# Side-chain replacements in a minibinder against a YtkA-like protein

The target is a YtkA-like domain-containing protein from Actinomycetes: MKVAGTRYTVTVLPADPVEVWVTSGRVEAVTLAAVMPSMGHARPPVGTVQADVGRFVAEEDMFAMDGVWELSITLSGAQGREVITFSAVIST

The starting binder has 86 residues: QYLLPPGAEPLYVSFYLEDDGDGIWRLTGNLIFSYEHNGKTWYIIITTKKKVASDIDEEEIEEIEEELEEKAYEKFEEAVEKYFLQ

Backbone model:
Amino acid sequence: MKVAGTRYTVTVLPADPVEVWVTSGRVEAVTLAAVMPSMGHARPPVGTVQADVGRFVAEEDMFAMDGVWELSITLSGAQGREVITFSAVIST
Amino acid sequence: QYLLPPGAEPLYVSFYLEDDGDGIWRLTGNLIFSYEHNGKTWYIIITTKKKVASDIDEEEIEEIEEELEEKAYEKFEEAVEKYFLQ
């Protein structure tokens, strides 16, 4: 699933673990966050490892349960810091 | 061909096998849909799974993948009803 910000463009793969592929821009670090608005509480941010150039793999499972999630991808790199957000429904 | 509610579009399909041990594997399907609701785009992420024998052949895998995809479309429709239409 392709998501674009002003500095970076990414493809998000909601596999287990979640992967973020940077398709535009030069990124050094990616952090993932998710919150269920119904619970009003954010889980701690999830770090990633760069398994390949521009391919970032989440270090932990992000989604503890099915439902509505707001996801945030924080990218840090040569063009600065950007947060990309999107809304999702998870059903497993 | 699958029927989708207005504003829905399939975006992504993948299937993969995992070893569960003792001659049992798990075939997992991941499907992503976009859904337009009240002027906003949502992403609906559906996972389906089925246990299979480790010696499963390609034709049987393809049949199960079709079954999992069909179930994923059913789960998508249920998710739209549950989260957007009540």

The binder's third strand pairs, backbone to backbone, with the target's C-terminal strand at Ser87, Val89 and Ser91. Its helix lies against target Val68 and Val89, while its first two strands reach target Leu13 and Pro14. All structures and binding effects here are computed predictions, not measurements.

Each candidate makes replacements in the parent, the best binder so far, and is compared with it.

## Candidate 1

Ile46 to Leu with Lys75 to Asp is expected to weaken binding. On strand 3, Leu46 sits more snugly against target Ser91, but on the helix, Asp75 cannot donate lysine's hydrogen bond to the target's Thr92 backbone. That loss may outweigh the packing.

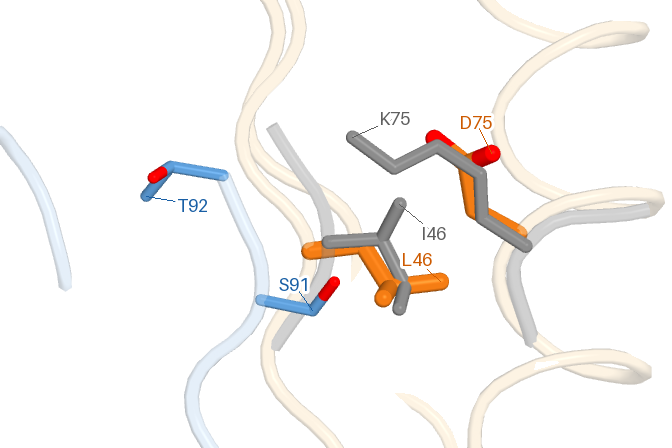
Ile46 to Leu and Lys75 to Asp near target Ser91 and Thr92, with old side chains gray, new ones orange and target residues blue. Here and below, any dashes link polar atoms that lie close in one sampled model; the discussion ignores those that don't recur across predictions.

## Candidate 2

The variant with Trp42 to Tyr and Tyr43 to Phe keeps the parent's predicted binding strength. Both sit on strand 3. Tyr42 holds target Ser87 but loses Val68, while Phe43 preserves the contacts with target Met1 and Phe86, suggesting the hydroxyl is dispensable. The parent stays.

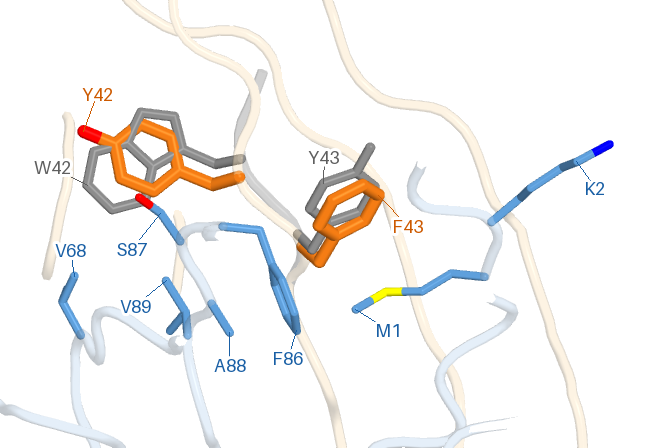
Trp42 to Tyr and Tyr43 to Phe beside target Met1, Val68, Phe86 and Ser87.

## Candidate 3

Carrying Ile44 to Thr and Ala79 to Leu, the binder is predicted to be far weaker. No reliable complex emerges, so the new contacts are unknown. In the parent, strand residue Ile44 rests on target Val89 and helix residue Ala79 grazes it. Added polarity or crowding there could be responsible.

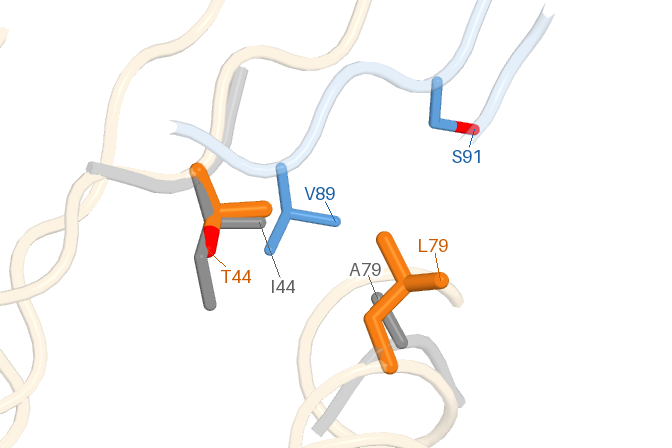
Ile44 to Thr and Ala79 to Leu near target Val89 and Ser91.

## Candidate 4

With the parent as baseline, Glu18 to Lys plus Asn30 to Leu raises predicted affinity. On strand 2, Asn30 only brushed target Ala15, whereas leucine settles against both Leu13 and Ala15, a nonpolar match. On strand 1, Lys18 brings a complementary charge near target Asp16, though contact is faint. Either could help, and both carry forward in the new parent.

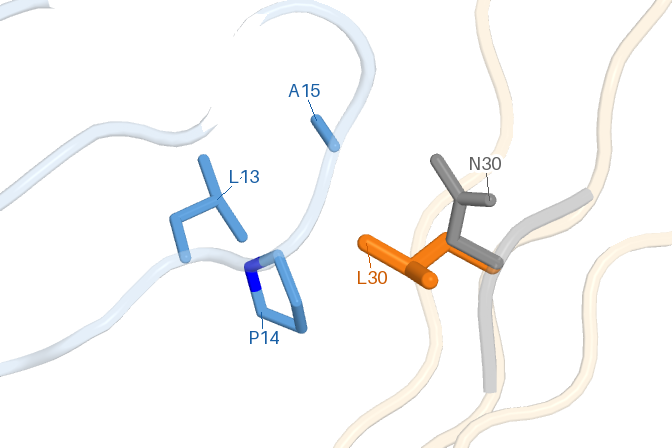
Asn30 to Leu beside target Leu13, Pro14 and Ala15.

## Candidate 5

Ile45 to Met with Phe84 to Met is predicted to be very detrimental to binding. Met45 keeps the strand pairing and adds target Phe86 and Ala88 to its neighbours, while Met84, on the helix, still meets target Val89. The contacts do not explain the drop, although flexible methionines may hold the interface less firmly.

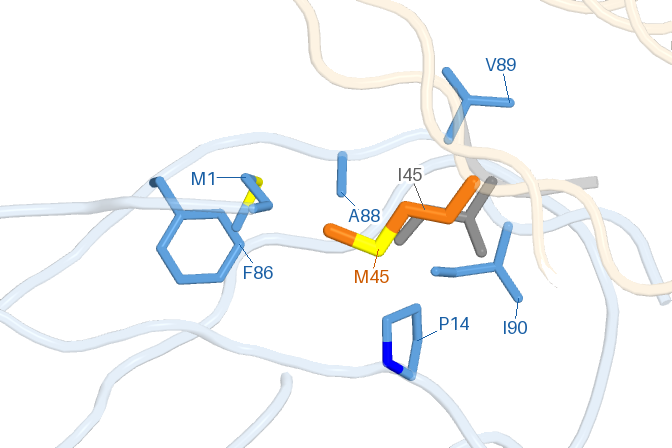
Ile45 to Met among target Met1, Pro14, Phe86, Ala88 and Ile90.

## Candidate 6

The computed effect of Lys40 to Phe with Lys75 to Gln on binding is negative. Phe40, on strand 3, gives up a salt bridge to target Glu70 and a hydrogen bond to target Ser87, and binder Tyr43 loses its backbone bond to that serine. Gln75 shifts its hydrogen bonding from target Thr92 to Ser91, apparently without compensating.

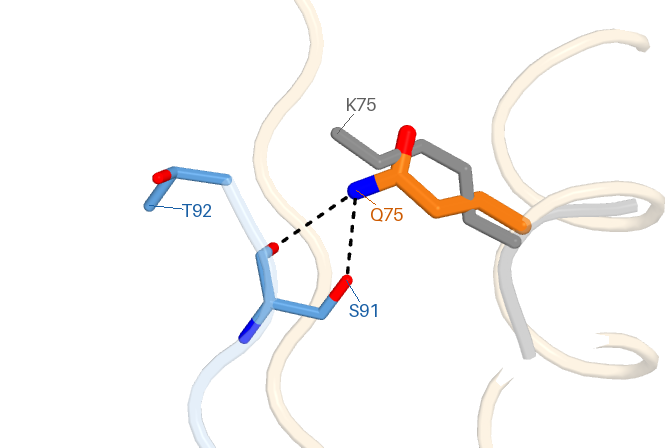
Lys75 to Gln near target Ser91 and Thr92.

## Candidate 7

Ile46 to Ser with Thr47 to Ser is expected to weaken binding. Ser46 skims target Ser91 as isoleucine did. Ser47 keeps its backbone bond there but loses contact with target Thr92. Despite new contacts elsewhere, removing two beta-branched residues may loosen strand 3.

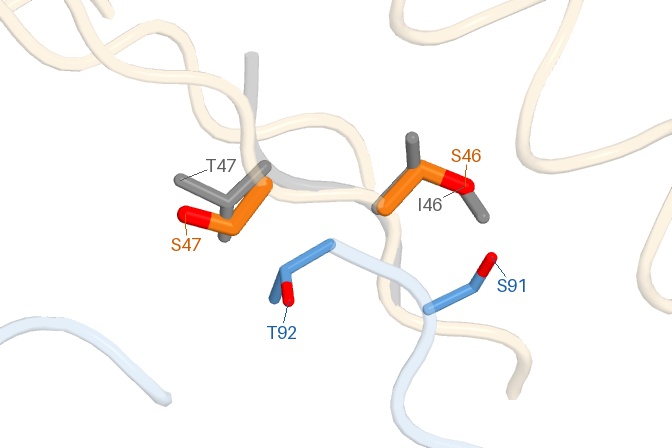
Ile46 to Ser and Thr47 to Ser beside target Ser91 and Thr92.

## Candidate 8

The variant with Leu30 to Ala and Tyr83 to Leu loses predicted binding strength against the parent. Ala30 trades target Leu13 and Ala15 for Pro14, and helix residue Leu83 keeps target Val68 and Val89 but misses Gly67. Binder Ile45 also loses target Met1 and Pro14. The smaller side chains probably cover these surfaces less well.

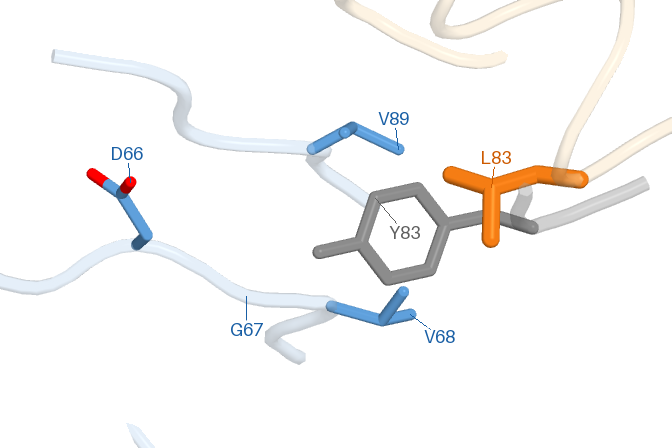
Tyr83 to Leu near target Gly67, Val68 and Val89.

## Candidate 9

Carrying Ile32 to Trp and Lys40 to Arg, the design is probably a weaker binder. Arg40 preserves lysine's polar contacts. On strand 2, Trp32 extends beyond target Pro14 to Met1 and Phe63, but binder Ile45 loses target Met1 and Pro14. The large ring may displace existing packing.

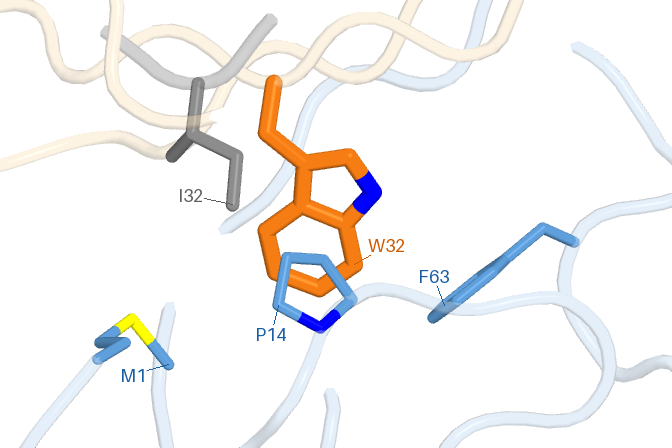
Ile32 to Trp among target Met1, Pro14 and Phe63.

## Candidate 10

Relative to the parent, Lys18 to Ile with Phe84 to Trp lowers predicted affinity. Ile18 drops the light contact with target Asp16. Trp84 still meets target Val89, but binder Tyr83 loses target Gly67. Either the missing charge or the extra bulk could matter.

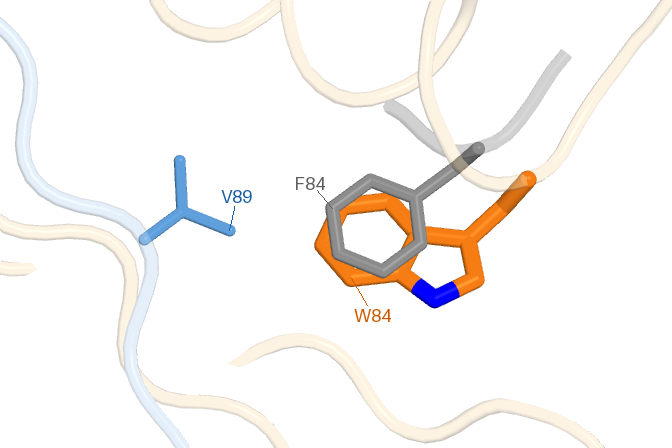
Phe84 to Trp beside target Val89.

## Candidate 11

Applied to this binder, Lys40 to Glu with Phe84 to Leu is predicted to be detrimental. Leu84 retains target Val89, while Glu40 loses both target Glu70 and Ser87. Replacing a salt bridge with like charges is a plausible cause.

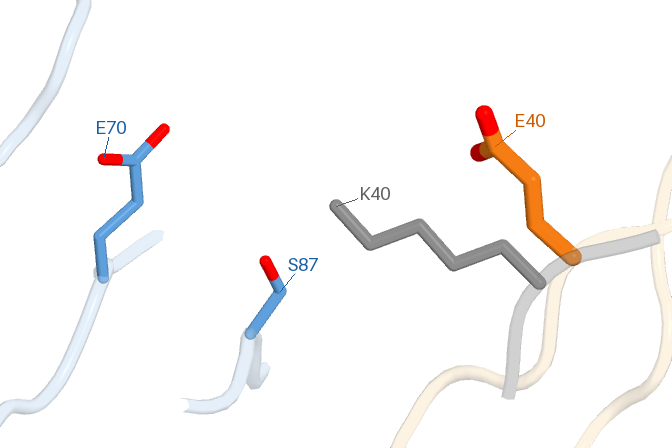
Lys40 to Glu near target Glu70 and Ser87.

## Candidate 12

The modelled effect of Tyr43 to His with Thr47 to Ser on binding is negative. Ser47 keeps threonine's contacts this time. His43 loses target Phe86 and the backbone bond to target Ser87, and binder Lys40 loses both its partners. A smaller, more polar ring may anchor this end of the strand poorly.

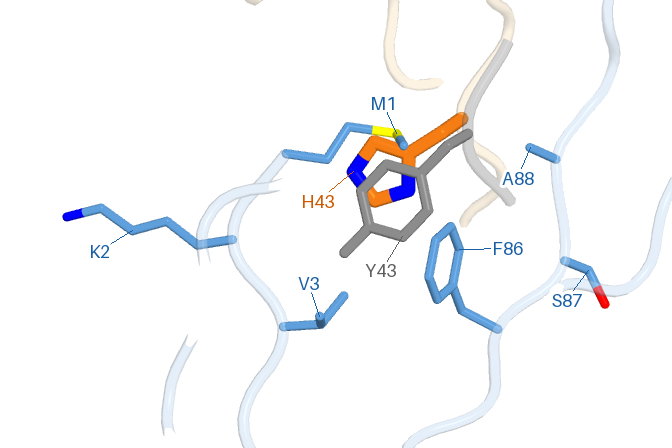
Tyr43 to His near target Met1, Phe86 and Ser87.

## Candidate 13

Trp42 to Met with Ile45 to Leu is expected to weaken binding greatly, and the complex cannot be modelled with confidence. In the parent, Trp42 covers target Val68 and Ser87, and Ile45 fits among target Met1, Pro14 and Ile90. Both replacements stay hydrophobic, so shape may be what matters.

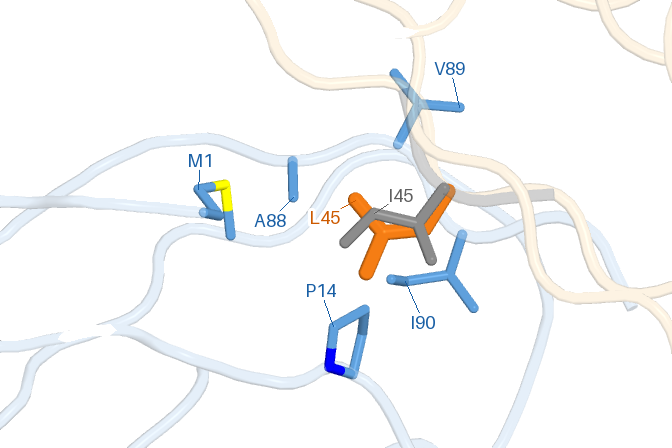
Ile45 to Leu among target Met1, Pro14 and Ile90.

## Candidate 14

The variant with Tyr12 to Phe and Ile44 to Trp loses a great deal of predicted binding strength. Again there is no dependable structure. Tyr12, on strand 1, had rested against target Leu13, and Ile44 against target Val89, where tryptophan may be too large.

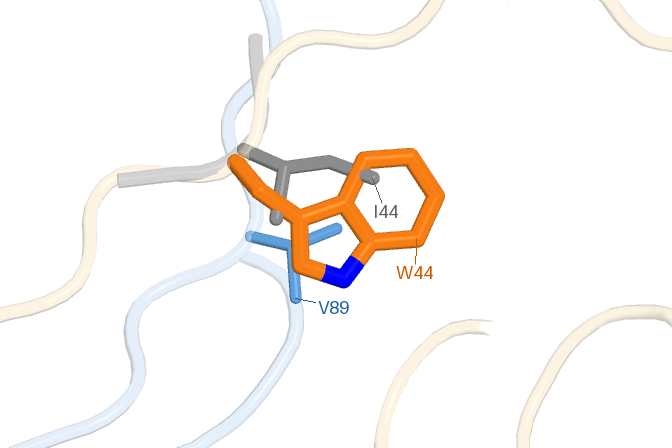
Ile44 to Trp beside target Val89.

## Candidate 15

Carrying Trp42 to Leu and Ile44 to Met, the binder is predicted to be much weaker. Met44 still reaches target Val89, but Leu42 loses target Val68, and binder Lys40 lets go of target Glu70 and Ser87. The ring at 42 may help position that lysine.

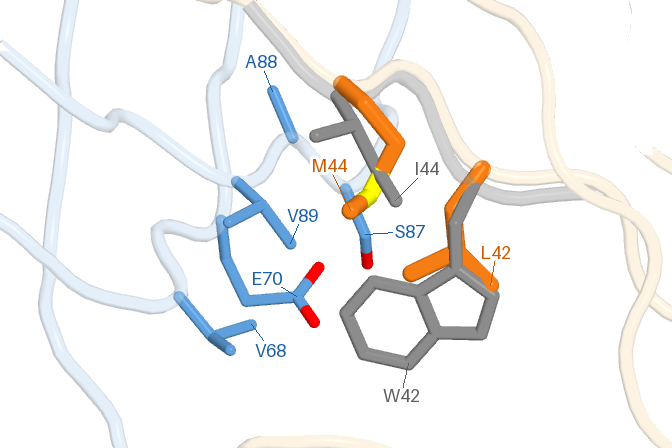
Trp42 to Leu and Ile44 to Met near target Val68, Glu70, Ser87 and Val89.

## Candidate 16

With the parent as baseline, Tyr12 to Phe plus Trp42 to Leu lowers predicted affinity. Phe12 keeps target Leu13. Leu42 only grazes target Ser87, binder Lys40 again loses its partners, and binder Tyr43 loses a backbone bond. Candidates 14 and 15 each share one of these replacements but also alter Ile44, and their larger drops point to that position.

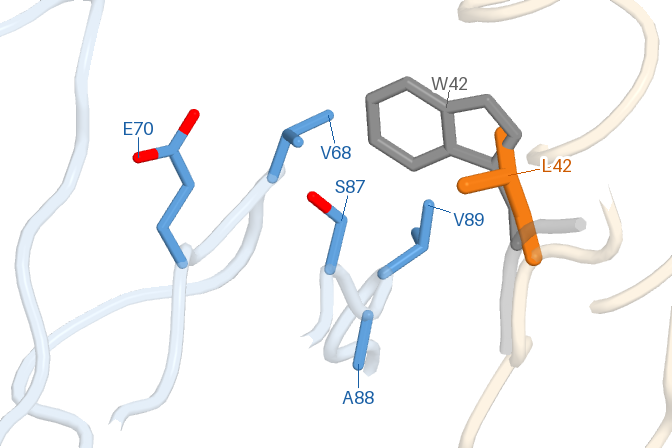
Trp42 to Leu near target Val68, Glu70 and Ser87.

## Candidate 17

Tyr12 to Glu with Tyr43 to Phe is predicted to be beneficial for binding. Glu12 only skims target Met1 and Leu13, so a ring seems unnecessary there. Phe43 keeps the strand pairing and adds target Val3 to Met1 and Phe86, a nonpolar set that suits it, while binder Trp42 gains target Ala88. Phe43 also appeared in the neutral candidate 2, so neither replacement earns sole credit. Both enter the new parent.

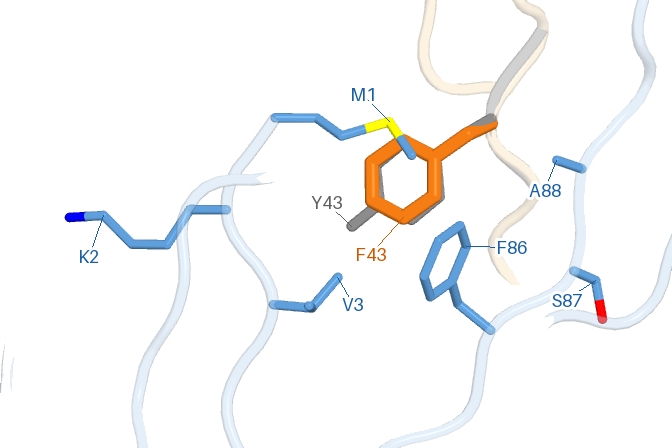
Tyr43 to Phe among target Met1, Val3 and Phe86.

## Candidate 18

The predicted effect of Asp57 to Ser with Glu70 to Lys on binding is neutral. These binder residues, in a loop and the helix respectively, make no lasting target contact before or after, which fits the result. The parent stays.

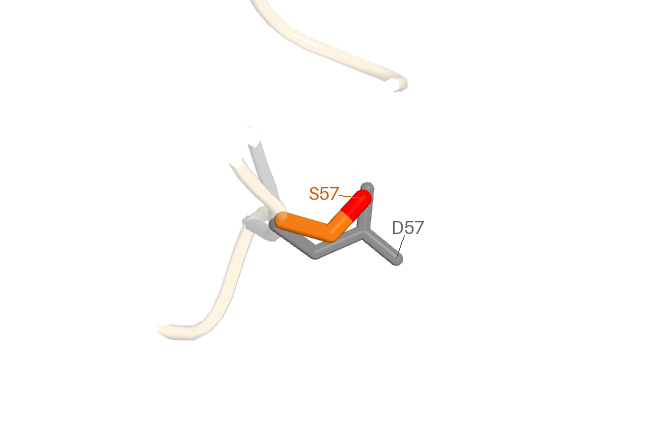
Asp57 to Ser, with no target residue close enough to draw.

## The resulting binder

Candidate 17 is the best overall, combining Tyr12 to Glu, Glu18 to Lys, Asn30 to Leu and Tyr43 to Phe: QYLLPPGAEPLEVSFYLKDDGDGIWRLTGLLIFSYEHNGKTWFIIITTKKKVASDIDEEEIEEIEEELEEKAYEKFEEAVEKYFLQ

It is predicted to bind far better than the starting design, with a confidently modelled interface. In this model, binder Lys18 hydrogen bonds to the target's Asp16 backbone, and binder Leu30 lies against target Pro14.

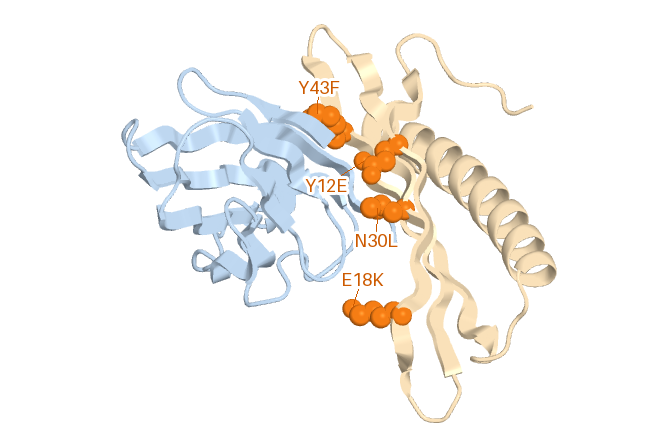
The whole final complex, with the target pale blue, the binder pale orange and side chains that differ from the start as orange spheres.

## What this target wants

The predictions favor an intact strand pairing, with binder residues 43, 45 and 47 bonded to target Ser87, Val89 and Ser91. Isoleucine is preferred at 44, over target Val89, and at 45, among target Met1, Pro14 and Ile90. Every candidate altering either has far weaker predicted binding, though each carries a second replacement.

Around that core, they favor large aromatics: Trp42 and Tyr83 over target Val68, Phe43 by target Met1, Val3 and Phe86, and Phe84 on target Val89. Medium aliphatics, Leu30 and Ile32, suit target Pro14. The edges favor a positive charge at 40 for target Glu70, Lys75 and Thr47 by target Thr92, and possibly Lys18 near target Asp16.

The predictions argue against removing the charge at 40, putting leucine or methionine at 42, or placing histidine at 43. They also caution against chasing extra contacts: Trp32 and Met45 each touch more of the target, yet both belong to candidates expected to bind less well.